# An antibody Fv against a clostridial TetR-type protein

The binder covers a mostly helical surface of an HTH tetR-type domain-containing protein from Clostridium, where hydrophobic side chains lie among charged and polar ones. Every structure and binding effect here is predicted by computation; none is measured in a laboratory.

Target: MSFKHNYKFKDESERKNTLMEAAFDLAVKNGMDKVTVVDIVNLAETSRVTFYKYFDSVFDILWEIHRSILGEITIFLKDNIHGNNANEKIHSLIDLYKQLYLERFDDIRFTIFFDCYHTHRADDENYLDYIIYSYFYDELINEGLQDGSIKNNLSFRKKLAIQINAIWGLMQRLSVRKDHIQIETSYDAIEILEGLIETTHIILNIG

Starting Fv: VH: EVQLLESGGDLIQPGGSLRLSCAASGVTVDDWFMSWVRQAPGKGLEWVSIIFTDGKTFYADSVKGRFTISRDNSKNTLYLQMHSLRAEDTAVYYCARIAVFFSMEVWGKGTTVTVSS VL: DIVMTQSPSFLSASVGDRVTITCRASQGIIIYLAWYQQKPGKAPKLLIQAAYTLESGVPSRFSGSGSGTEFTLTISSLQPEDFATYYCQQSDRLPFTFGQGTKVEIK

Modelled complex:
Amino acid sequence: MSFKHNYKFKDESERKNTLMEAAFDLAVKNGMDKVTVVDIVNLAETSRVTFYKYFDSVFDILWEIHRSILGEITIFLKDNIHGNNANEKIHSLIDLYKQLYLERFDDIRFTIFFDCYHTHRADDENYLDYIIYSYFYDELINEGLQDGSIKNNLSFRKKLAIQINAIWGLMQRLSVRKDHIQIETSYDAIEILEGLIETTHIILNIG
Amino acid sequence: EVQLLESGGDLIQPGGSLRLSCAASGVTVDDWFMSWVRQAPGKGLEWVSIIFTDGKTFYADSVKGRFTISRDNSKNTLYLQMHSLRAEDTAVYYCARIAVFFSMEVWGKGTTVTVSS
Amino acid sequence: DIVMTQSPSFLSASVGDRVTITCRASQGIIIYLAWYQQKPGKAPKLLIQAAYTLESGVPSRFSGSGSGTEFTLTISSLQPEDFATYYCQQSDRLPFTFGQGTKVEIK
């Protein structure tokens, strides 16, 4: 499956996008630790010189793909949440995870491989890269505190953090376990994900 | 409605100190990423400083060691403490609330700092 | 630091014209690009974030495009209230940096 963006450049961004698509495909198919510059340029039908024009290393291109995926997912979530108040918007967000799993399966699969691959700890240079995830949810919680639809700030923040990480972790696990999940549990991946989504709605409602 | 109102701008001599305030309404400053941005007369915009929700701070090189961003939750106010002021610090100073992609989505009206001898 | 370069620095156009402003980053910034409008004596106003996401209340004649190092703000049909200075800003890396601005004058 090809890597897709909502944006395009003509000549230069097309070449850069072709390299990123090749790297994405190789990472998802072969595992991220086995991706090489040679494999990328061969699949993209270009040269190592062209690769190094845009990226310093395999890590650099994989990092940029990861940031692009998260940006696209954040935009998707922001564009599709709805409700008369922030609490309703958060519940609509939870419902979007099933659609996210179905429509962006390879993106979710990429993220678990990247999580395993990434060896650097967060520091000042990477601070922005890791806090964007939490800030999106913080915006919604803060809206709810202002509109009165969320009242127990500390309890609600903890419940939401737990549930978001549980859903995300489950989606990642389902993306790599494939048919084994049904053999192991007697339920398919979608049934399990729907169950967690339903449980999340209950947990966020009990105060 | 979210509103930000800066104050504390003044005429001051080089080497002086000044504290800018940004009073917020419709928003709790501790809950959001907040920033200062300045604009010298007739010039463009320059990012000055940011404070994140966990309290971590970052500064432009031109102000590091001289300026400190902070907030006081009890007063719902963001501050910029400025020391060792220089002529090139002369600007309108804006506070801003930061959106998820780190753009400045809500701006105050600005407060003017003039550093001259 | 990432240097943001806008072109043109000045632009004169008639009401109804299609206006294009470009912004180039000295290194790739993915989609972490915002556009601001500033009228004389006023604070800047956010028009577009994430390269192409139009802010609420901003007229649909404004649009953004681009990724990586090349970005474009387009005003499809210039209106009298659009005379202002426009800034791009990258938010991919600290320190956040702005372009030098593009002043749009209406004939």

Numbering runs sequentially along each chain, not by an antibody scheme. Binder positions are labelled heavy-chain or light-chain, and other numbered residues belong to the target. Each design modifies the incumbent, the best design so far.

## The heavy-chain loops around Y135

With heavy-chain T28I/F33H/T53N and light-chain T53S, the modelled interface improves, giving a new incumbent. The CDR-H2 asparagine hydrogen-bonds to D138 and the CDR-L2 serine to D79, where the threonines made little or no contact. The isoleucine only grazes Q146, and the histidine keeps Y135 but loses I131. The new bonds plausibly help, though neither is isolated.

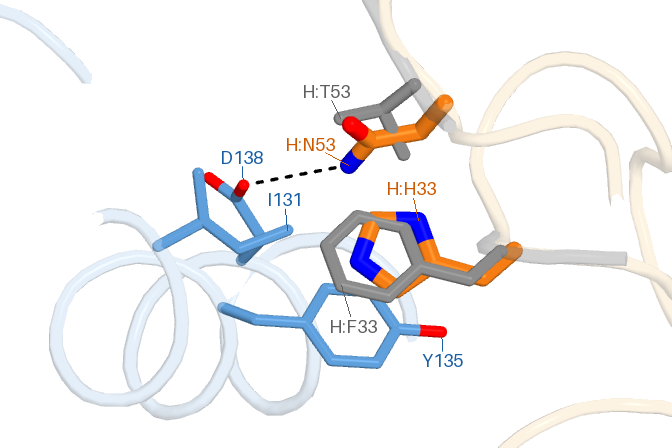
Heavy-chain F33H/T53N beside I131, Y135 and D138, with old side chains gray, new ones orange and target residues blue. Only one of the repeated predictions is pictured each time, with dashes for its possible hydrogen bonds; the text follows the consensus of the predictions, so the two can differ.

Heavy-chain D31I/V100Y with light-chain R93N makes a far poorer predicted binder. No reliable pose emerges, so contacts cannot explain it. In the incumbent, the aspartate meets N142, the CDR-H3 valine lies against K78, Y135 and F136, and the arginine sits near the like-charged R67.

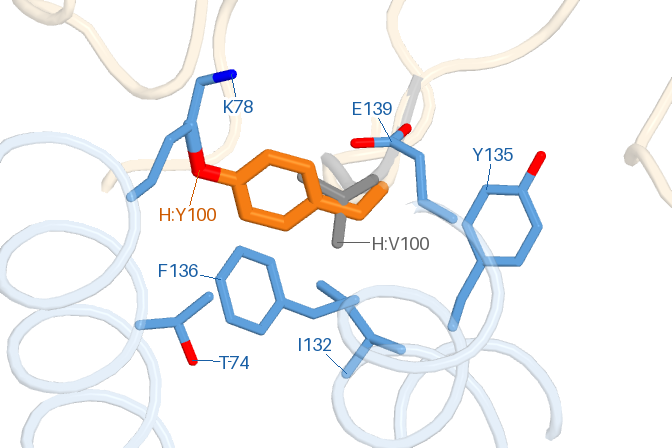
Heavy-chain V100Y among K78, Y135, F136 and E139.

Computed binding drops sharply with heavy-chain H33D/F102Y, and the model cannot place the Fv with confidence. The histidine had rested on Y135 and the phenylalanine on L128, I131 and I132. A carboxylate beside this hydrophobic patch may be costly to strip of water.

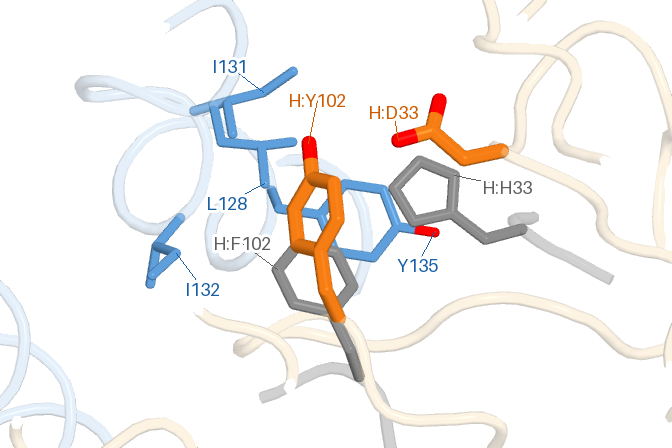
Heavy-chain H33D/F102Y near L128, I131, I132 and Y135.

Heavy-chain H33F/F52L/F102Y is predicted to strengthen binding and becomes the incumbent. The restored phenylalanine regains I131, and the leucine keeps its predecessor's contacts with Y127, L128 and I131. The tyrosine gives up I131 but still covers L128 and I132, adding a hydrogen bond to the L128 backbone. Its presence here points to the aspartate as the previous design's problem.

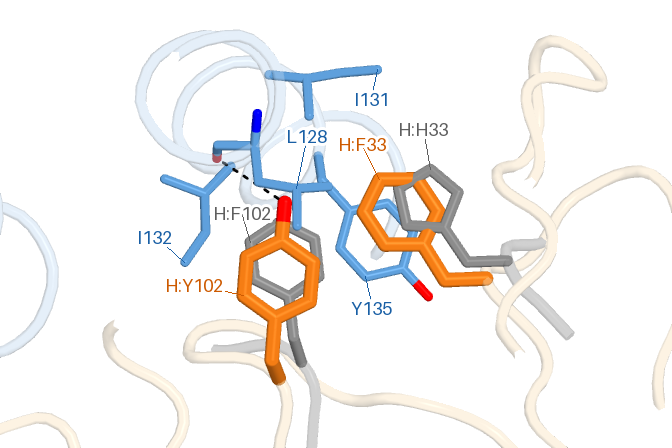
Heavy-chain H33F/F102Y with L128, I131, I132 and Y135.

Predicted affinity falls for heavy-chain K56Y/F101L/Y102K with light-chain Y32T. The new tyrosine keeps Y127, but the leucine retains only I75, losing G71, T74 and I132. The lysine trades the L128 backbone bond for a salt bridge to D129, and the threonine loses already faint contacts. The added charge pairing apparently cannot offset the lost aromatic rings.

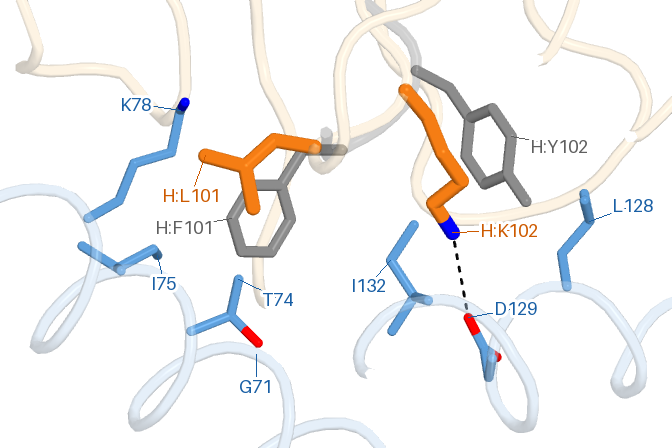
Heavy-chain F101L/Y102K near T74, I75, L128, D129 and I132.

Under heavy-chain F33W and light-chain A50S, the modelled interface deteriorates. Tryptophan adds I132 to the contacts with I131 and Y135, but serine abandons the alanine's packing against I75, and light-chain I30 loses R67. Either the bulkier ring or the more polar serine could be responsible.

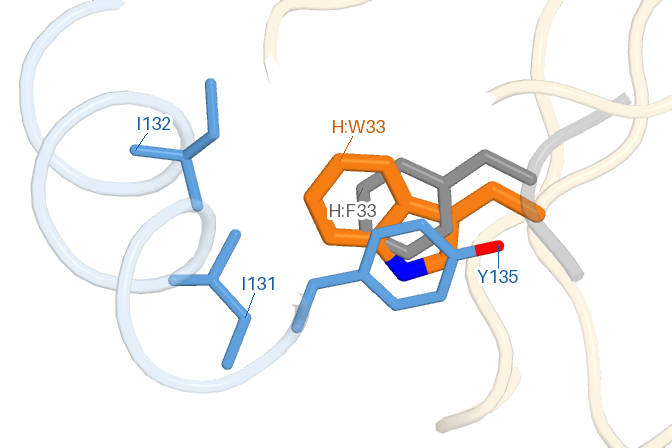
Heavy-chain F33W against I131, I132 and Y135.

## CDR-H3 and the light-chain edge

Heavy-chain A99I with light-chain Y52R is a better predicted binder and takes over as incumbent. Isoleucine packs against E139, which alanine only brushed. Arginine exchanges tyrosine's I75 contact for a salt bridge to E72, a natural match for this acidic edge. Light-chain Y32 and Q49 also gain hydrogen bonds, to the R67 backbone and K78 respectively.

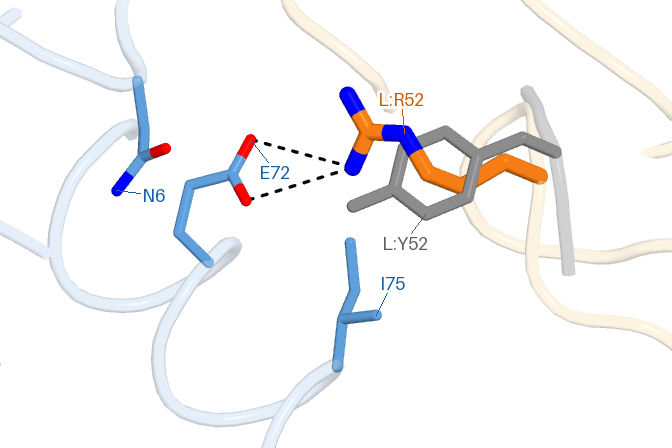
Light-chain Y52R near E72 and I75.

Reverting two positions, heavy-chain Y102F and light-chain R52Y, sends computed binding down. The L128 backbone bond and the E72 salt bridge both vanish, and the restored tyrosine merely skims Y7. This suggests that at least one of those polar links matters.

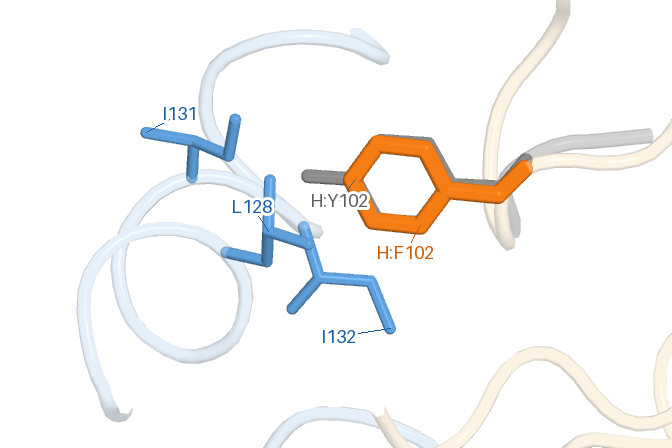
Heavy-chain Y102F beside L128, I131 and I132.

Heavy-chain D31Q/V100Y is predicted to weaken binding. Glutamine preserves the backbone bond to N142. Tyrosine keeps F136 and E139, reaches I132 and hydrogen-bonds to T74, but leaves K78. Meanwhile light-chain Y32 and Q49 lose their hydrogen bonds, perhaps because the larger ring unsettles the neighbouring chain.

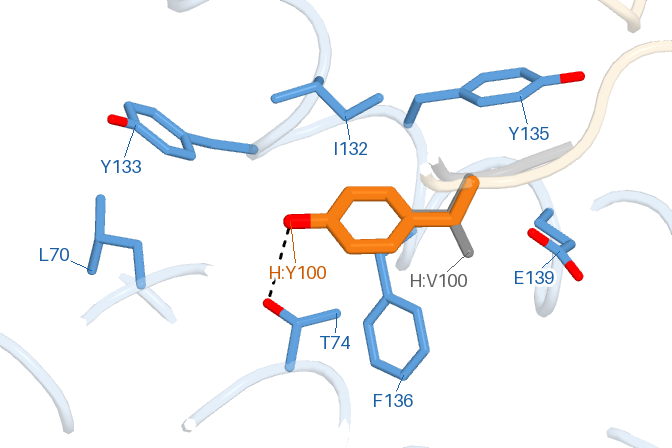
Heavy-chain V100Y among T74, I132, F136 and E139.

Heavy-chain K56F plus light-chain Y32E lowers predicted affinity. Phenylalanine still touches Y127 but cannot reproduce the lysine's salt bridge to D124. Glutamate keeps the hydrogen bond to Y133 while losing the tyrosine's packing and backbone bond at R67, despite its complementary charge.

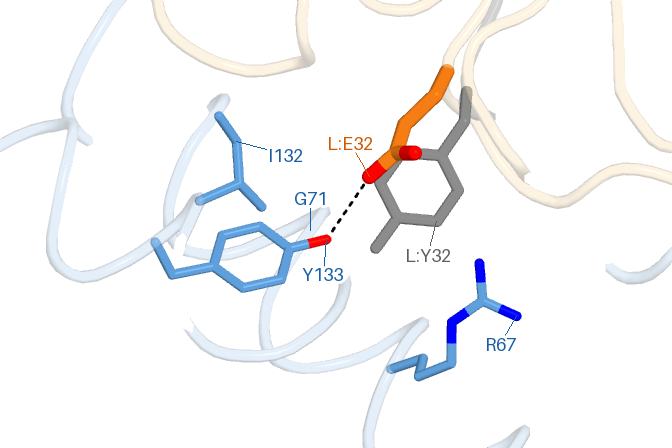
Light-chain Y32E near R67 and Y133.

The modelled interface deteriorates badly with heavy-chain F33L/V100L and light-chain Y32L. The CDR-H1 leucine loses I131 and the Y135 backbone bond, and the CDR-L1 leucine scarcely reaches R67 or Y133. The CDR-H3 leucine adds T74, yet heavy-chain I98 also loses its bond to Y135. Hydrophobicity alone seems insufficient without the right shape.

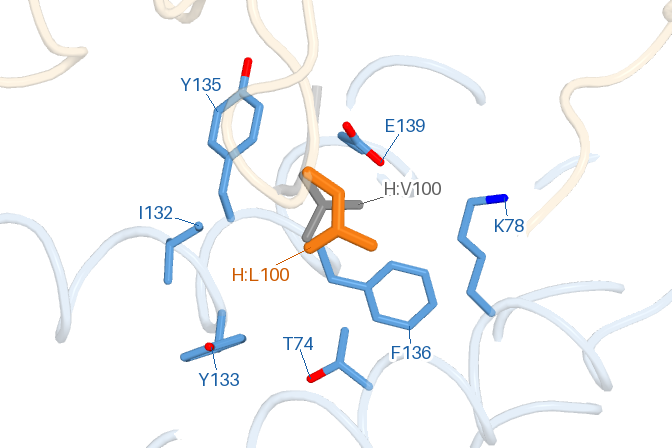
Heavy-chain V100L among T74, K78, F136 and E139.

## CDR-H2 and the surrounding rim

Heavy-chain F33M/L52F/N53D/Y102N gives a much poorer predicted binder. Phenylalanine matches the leucine's contacts, but methionine loses the Y135 backbone bond and the short asparagine hardly reaches L128 or I132. Aspartate drops the hydrogen bond to D138, as expected when two acids face each other. CDR-H1 also lets go of N142.

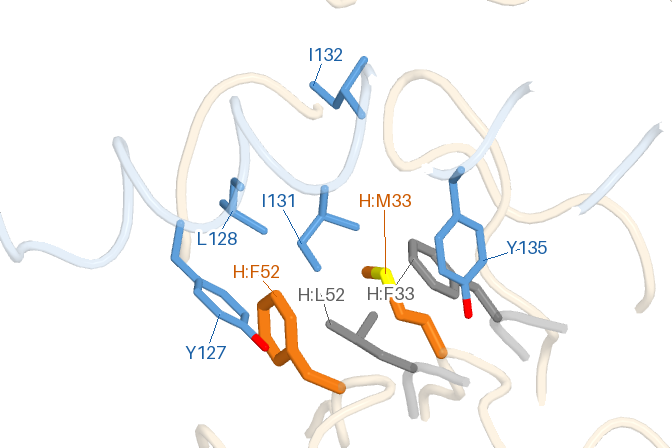
Heavy-chain F33M/L52F with Y127, L128, I131 and Y135.

For heavy-chain D54L/F58Y/V100E, computed binding goes down. Leucine forfeits the aspartate's hydrogen bond to Y127, and tyrosine packs against E125 instead of Y127. Glutamate forms a salt bridge with K78 but loses the valine's backbone bond to E139. The Fv shifts and CDR-H1 loses E139 and N142, which may outweigh the new pairing.

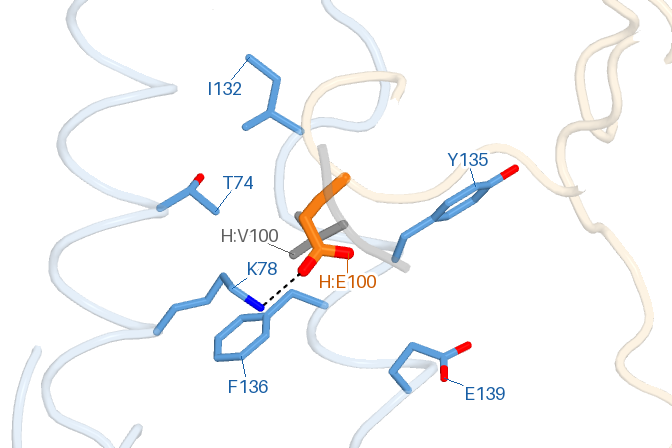
Heavy-chain V100E near K78, I132, F136 and E139.

Predicted affinity falls steeply with heavy-chain N53R/F101A and light-chain R52V. The replaced residues supplied the D138 hydrogen bond, packing against T74 and I75, and the E72 salt bridge. With no trustworthy pose, their contributions cannot be separated.

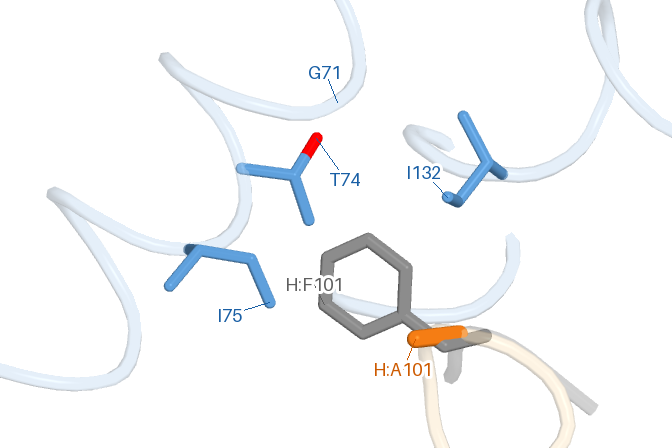
Heavy-chain F101A near G71, T74, I75 and I132.

Heavy-chain W32H with light-chain I30N is predicted to weaken binding greatly. Histidine hydrogen-bonds to E139 but loses tryptophan's packing there and at N142. Asparagine bonds to E64 and S68 but gives up F9 and R67, and the heavy-chain bond to D138 disappears too. Even on these polar rims, nonpolar coverage appears more valuable than new hydrogen bonds.

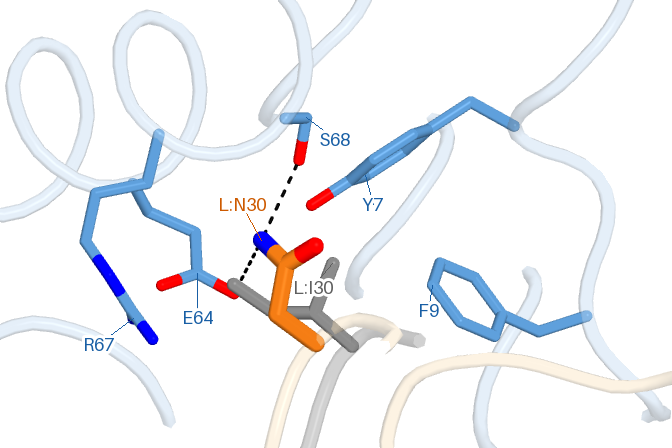
Light-chain I30N beside F9, E64, R67 and S68.

## What this surface wants

The best design carries heavy-chain T28I/F52L/T53N/A99I/F102Y and light-chain Y52R/T53S. It is a far better predicted binder than the start, with a confidently modelled interface.

Final Fv: VH: EVQLLESGGDLIQPGGSLRLSCAASGVIVDDWFMSWVRQAPGKGLEWVSIILNDGKTFYADSVKGRFTISRDNSKNTLYLQMHSLRAEDTAVYYCARIIVFYSMEVWGKGTTVTVSS VL: DIVMTQSPSFLSASVGDRVTITCRASQGIIIYLAWYQQKPGKAPKLLIQAARSLESGVPSRFSGSGSGTEFTLTISSLQPEDFATYYCQQSDRLPFTFGQGTKVEIK

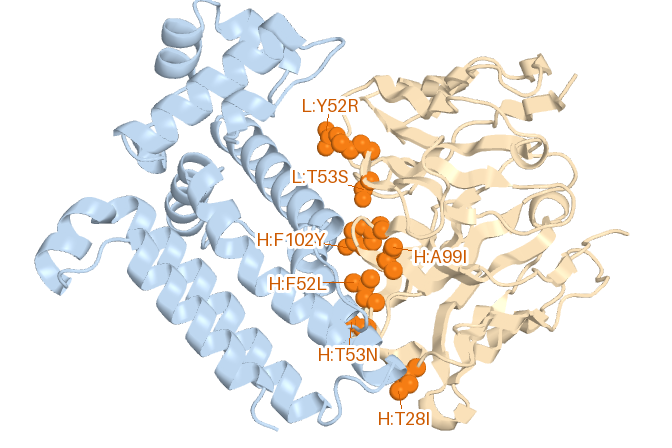
The final complex, with the target pale blue, the binder pale orange and side chains that differ from the start as orange spheres.

The predictions favor a fitted hydrophobic core: heavy-chain F33 on I131 and Y135, L52 of the same chain on Y127, L128 and I131, compact heavy-chain V100 on F136, and heavy-chain F101 on T74 and I75. Heavy-chain Y102 both covers L128 and I132 and bonds to the target backbone.

Around that core, they favor hydrogen-bond donors and positive charges facing the target's acids: heavy-chain N53 for D138, heavy-chain K56 for D124, light-chain R52 for E72 and light-chain S53 for D79. Bulky side chains at heavy-chain 32 and light-chain 30 and 32 cover the rims.

They disfavor acids at heavy-chain 33 and 53, anything larger than valine at heavy-chain 100, and trading broad packing for isolated polar contacts. Because substitutions always come in groups, these preferences for individual positions remain inferences.